A tryptophan, its broad ring accompanied by leucines and flanked by polar side chains, marked the site addressed on the endoribonuclease YbeY from Cyanobacteriota. The binder was a three-helix miniprotein of 71 residues, so all higher residue numbers below belong to the target. All structures and effects on binding were predicted by computer rather than measured.

Target sequence: MQVDVHIQWDLEDRAIPSSLVENVLKQAHQITAVTWQSWFQHWFEHLQPSISPIQTYELSLLLTDDAAIQNLNATYRHLDRPTDVLAFATLDLTEQPTDLWSEMPVELGDIIISVETAAQQAQEQQHPLPQELAWLATHGLLHLLGWDHPTPERLQDMLAQQQLLINLTNVSAATS

Starting binder: MPHFDYNMLRRILRIMREEYEDYAEAEGDPAMRALVERIAAIDPSEHTADELQDRVDEFFEEGAEIVRARR

Each step modified the parent, meaning the best design up to that point. The first combined R11L and A64R. Binder R11 had lain against target Q125 and formed a salt bridge with E132, while A64 had touched E153. The pair was computed to be strongly unfavorable. The variant could not be placed reliably on the target, so loss of the charge pair and crowding at position 64 both remained possible causes.

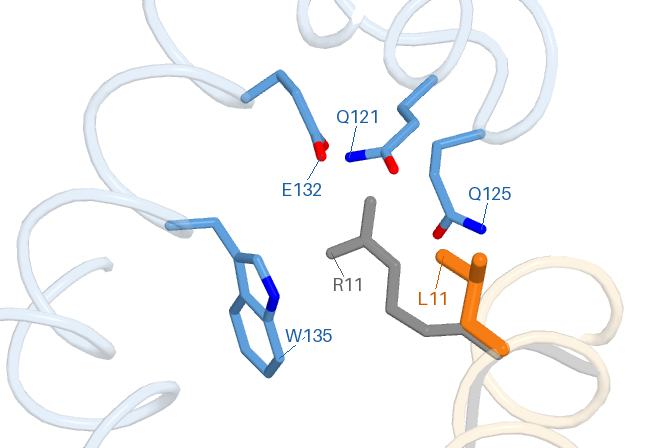
R11L overlaid on the parent's pose, with the old side chain gray, the new one orange, and target Q121, Q125, E132 and W135 blue. In every panel, a dashed line is a polar contact in that particular model; the text follows the consensus of the predictions, so the two can differ.

Step 2 introduced R10F and A64Q, where R10 had grazed target E124 and A64 had met E153. This was computed to be unfavorable. F10 found no lasting partner, Q64 kept the E153 contact, and binder R14 gained a salt bridge with D84. Removing a positive charge near E124 may have contributed.

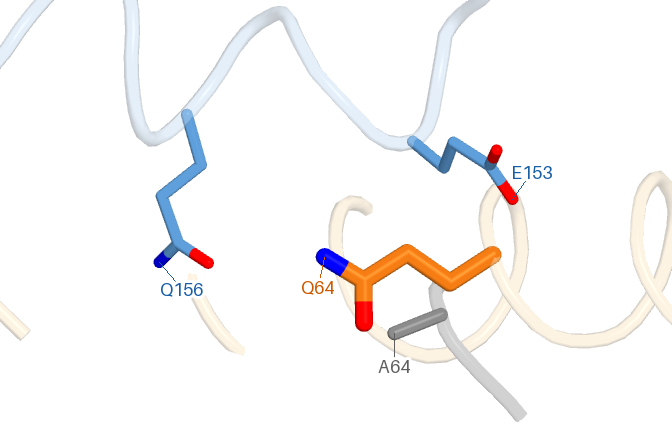
A64Q with target E153 and Q156.

In step 3, M8L and I15T replaced residues resting on the target tryptophan, W135, and on L155, respectively. The computed effect was strongly unfavorable. Both new side chains only skimmed the target, suggesting that together they covered its nonpolar surface less well.

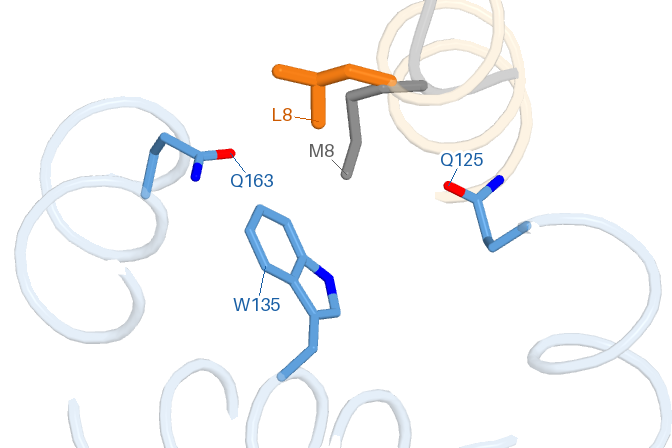
M8L with target Q125, W135 and Q163.

Step 4, still on the starting design, paired I12T with Y23W. I12 had contacted target L159, and Y23 had contacted P152. The replacements were computed to be strongly favorable, and both were carried forward. T12 scarcely reached L159, but W23 spread across P150, T151, P152 and L155. Elsewhere, binder F4 met L159 and R10 hydrogen-bonded to the E124 backbone, although R71 lost its salt bridge with E153. The larger indole probably suited the proline rings, but its effect was not separated from that of T12.

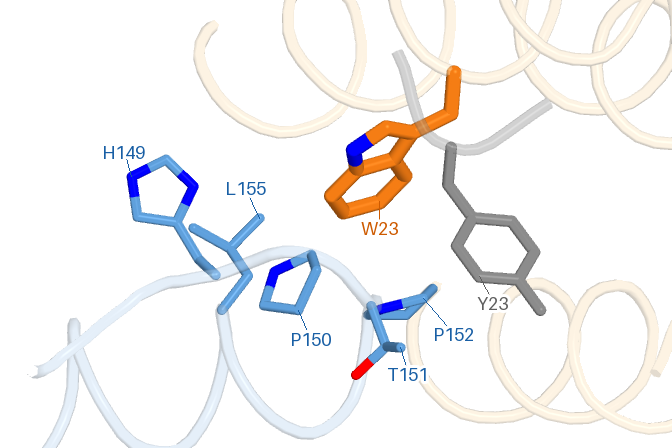
Y23W with target H149, P150, T151, P152 and L155.

N7S and Y20N followed in step 5. N7 had hydrogen-bonded to target Q125 and Q126, and Y20 had leaned on P152. Computation rated the pair strongly unfavorable. No dependable binding arrangement emerged, leaving the loss of an aromatic ring beside P152 as only a tentative explanation.

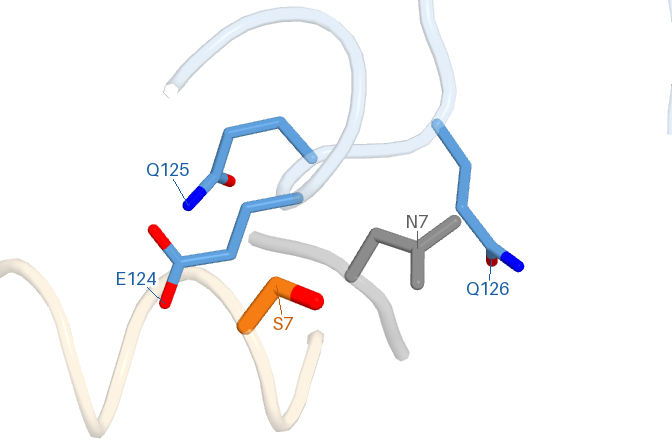
N7S with target E124, Q125 and Q126.

Step 6 made M8I and A64W, at positions touching target W135 and E153, respectively. The outcome was computed to be strongly unfavorable, and the binder's placement became uncertain. A stiffer, branched side chain at position 8 or the bulk of tryptophan at 64 could have spoiled the fit.

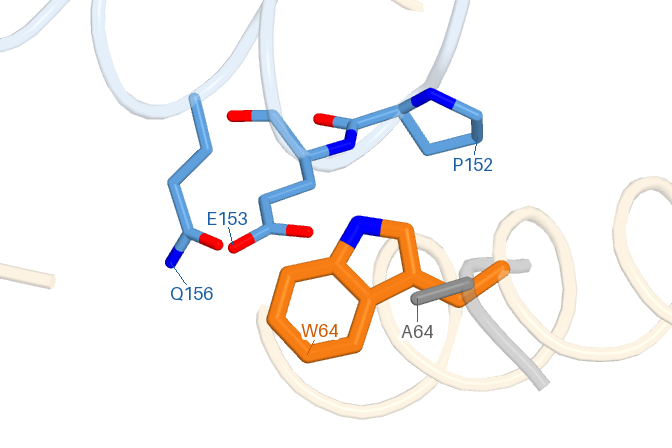
A64W with target P152, E153 and Q156.

Step 7 combined the reversion W23Y with F60Q. W23 had covered target P150 through P152 and L155, while F60 had lain on P152, L155 and Q156. Together the replacements were computed to be strongly unfavorable. Y23 merely brushed P150, and Q60 retained only Q156. Neither position now covered P152 or L155, a likely source of the penalty.

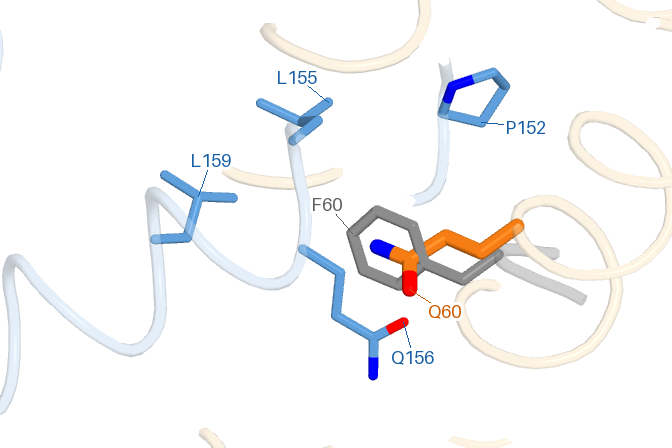
F60Q with target P152, L155, Q156 and L159.

In step 8, N7S and M8L altered the asparagine bonded to target Q125 and Q126 and the methionine on W135. The change was computed to be roughly neutral, and the parent was retained. S7 made only glancing contacts, L8 sat against W135 and Q163, and the binder's N-terminal loop gained contacts. The hydrogen bonds of N7 thus seemed dispensable, pointing toward Y20N in step 5. Likewise, I15T became the likelier cause in step 3, although that parent differed.

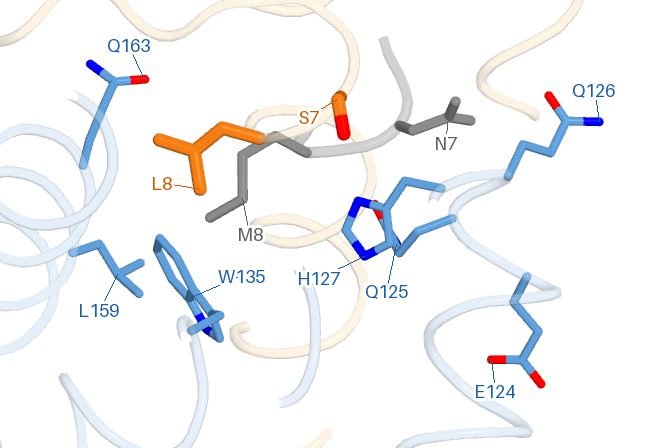
N7S and M8L with target Q125, Q126, H127, W135 and Q163.

Step 9 brought Y20M and F60V. Both rings had touched target P152, with F60 also reaching L155 and Q156. The pair was computed to be unfavorable. M20 and V60 stayed on P152, but V60 met E153 in place of L155, and binder R68 lost its salt bridge with E153. Nonpolar character alone apparently did not substitute for the size and shape of the rings.

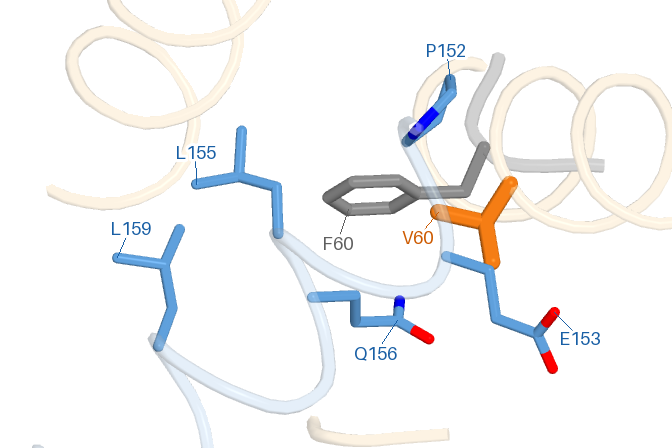
F60V with target P152, E153, L155, Q156 and L159.

Step 10 introduced M1P and N7D, where M1 had rested on target Q156 and N7 had bonded to Q125 and Q126. These were computed to be favorable and joined T12 and W23 in the parent. Neither new residue made more than slight contact, but binder P2 gained Q156, F4 gained A160 and M8 gained L159, while W23 lost L155. The benefit may have come indirectly from a resettled N-terminus, and could not be assigned to either replacement.

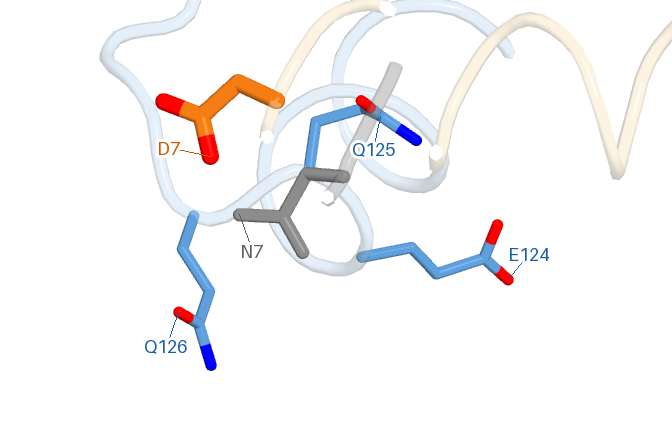
N7D with target E124, Q125 and Q126.

R14K and I15D made up step 11. R14 had touched target Q121, and I15 had lain against L155 and L159. The computed result was unfavorable. K14 hydrogen-bonded to Q121 and D15 to W135, but position 15 lost L155. The new bonds probably did not repay the cost of holding a carboxylate among nonpolar side chains.

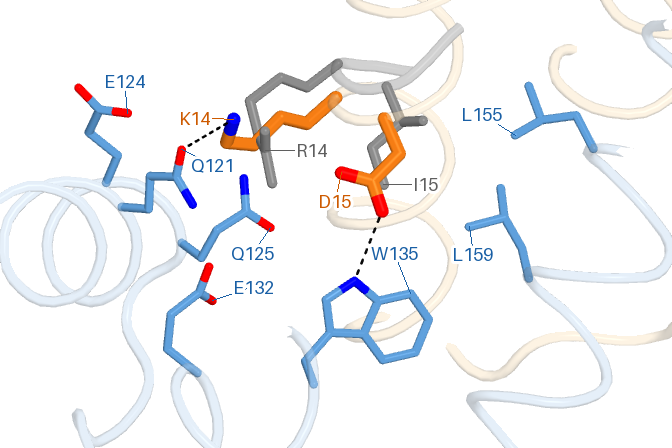
R14K and I15D with target Q121, Q125, W135, L155 and L159.

Step 12 paired F4L with G63A. F4 had covered target L159 and A160, whereas G63 had hardly reached P152. This combination was computed to be strongly unfavorable. L4 shifted to Q163, A63 pressed on P152, and the contacts of binder P2 with Q156 and M8 with L159 disappeared. Uncovering L159 or adding a methyl group in a tight space could each have been responsible.

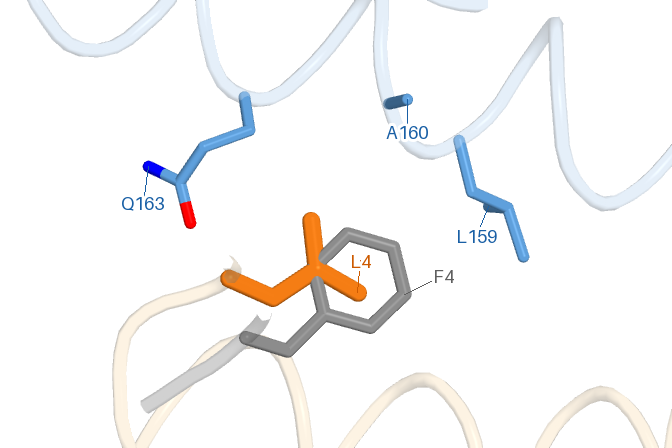
F4L with target L159, A160 and Q163.

In step 13, M16A replaced a residue without persistent target contact, and V67D one that touched P152. The effect was computed to be strongly unfavorable. A16 grazed L155, and D67 remained against P152. A charge beside the proline ring may have been costly, or shortening M16 may have loosened the binder's own core.

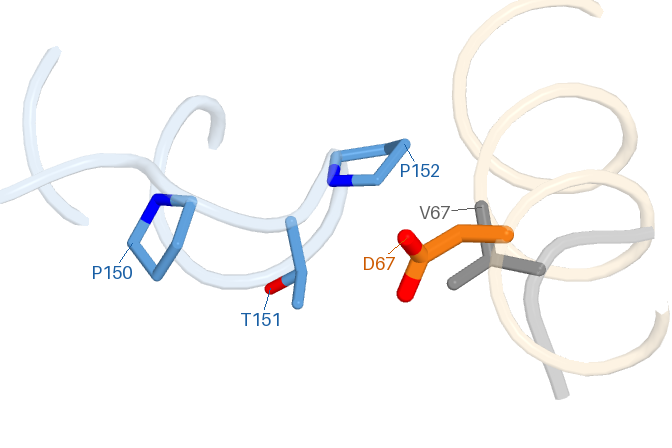
V67D with target P150, T151 and P152.

Step 14 made E19Q and A26E. E19 had lain along target L155, and A26 had no regular partner on the target. Computation showed essentially no change, and neither replacement was kept. Q19 preserved the L155 contact and added a hydrogen bond to H149, while E26 stayed clear of the interface. The charge at position 19 therefore appeared to matter little.

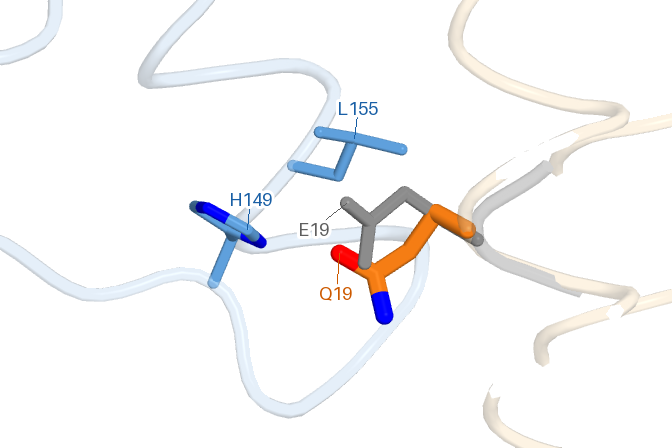
E19Q with target H149 and L155.

Step 15 combined F4L and I15D. The old residues had shared target L159, with F4 also on A160 and I15 on L155. The pair was computed to be strongly unfavorable. L4 disengaged, and although D15 bonded to W135, both it and binder E18 lay near target D84. Charge repulsion may have compounded the loss of nonpolar contact.

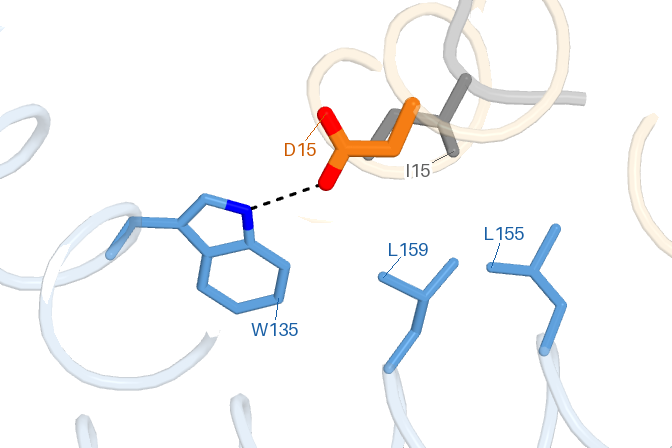
I15D with target W135, L155 and L159.

In step 16, I15D was joined by G63A, changing the isoleucine on target L155 and L159 and the glycine at the edge of P152. The computed outcome was strongly unfavorable. D15 kept only L159, binder A63 and A64 met P152, and W23 lost its hold on P150, T151 and P152. The added methyl may have helped displace the binder, though G63A was never tested alone.

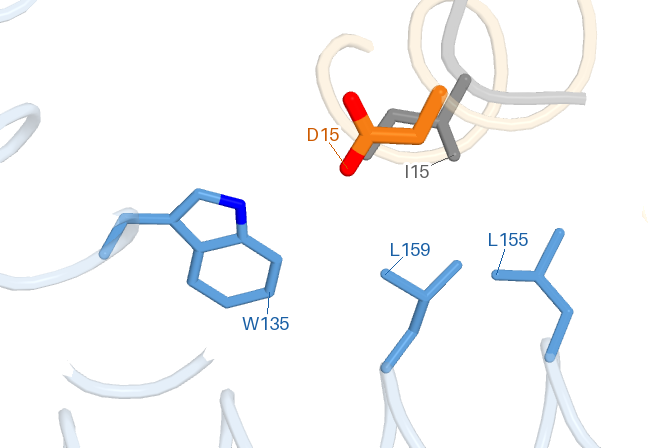
I15D beside target W135, L155 and L159.

The best design was that of step 10, carrying M1P, N7D, I12T and Y23W. It was computed to be strongly favorable relative to the start, with a confidently predicted interface.

Final binder: PPHFDYDMLRRTLRIMREEYEDWAEAEGDPAMRALVERIAAIDPSEHTADELQDRVDEFFEEGAEIVRARR

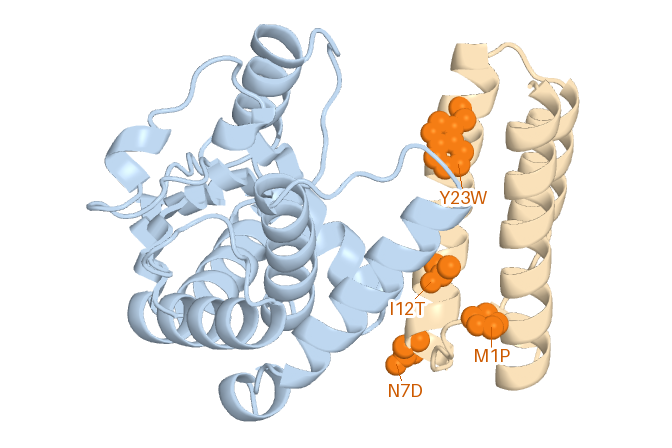
The final complex, with the target pale blue, the binder pale orange, and side chains differing from the start as orange spheres.

Overall, the predictions favored nonpolar cover of two neighboring target regions. Around P152, they preferred aromatic rings at binder positions 20, 23 and 60, with tryptophan at 23, beside compact, uncharged G63, A64 and V67. Across target W135, L155, L159 and A160, they preferred phenylalanine at binder position 4, methionine or possibly leucine at 8, and isoleucine at 15. At the rim, the best design paired binder R11, D22 and R68 with target E132, R81 and E153, respectively, though no salt bridge was tested in isolation. Because replacements came in pairs, these preferences remained inferences. The predictions argued against carboxylates at 15 or 67, smaller side chains in place of the aromatic rings, and added bulk at 63 or 64, and they did not reward new hydrogen bonds gained at the expense of nonpolar contact.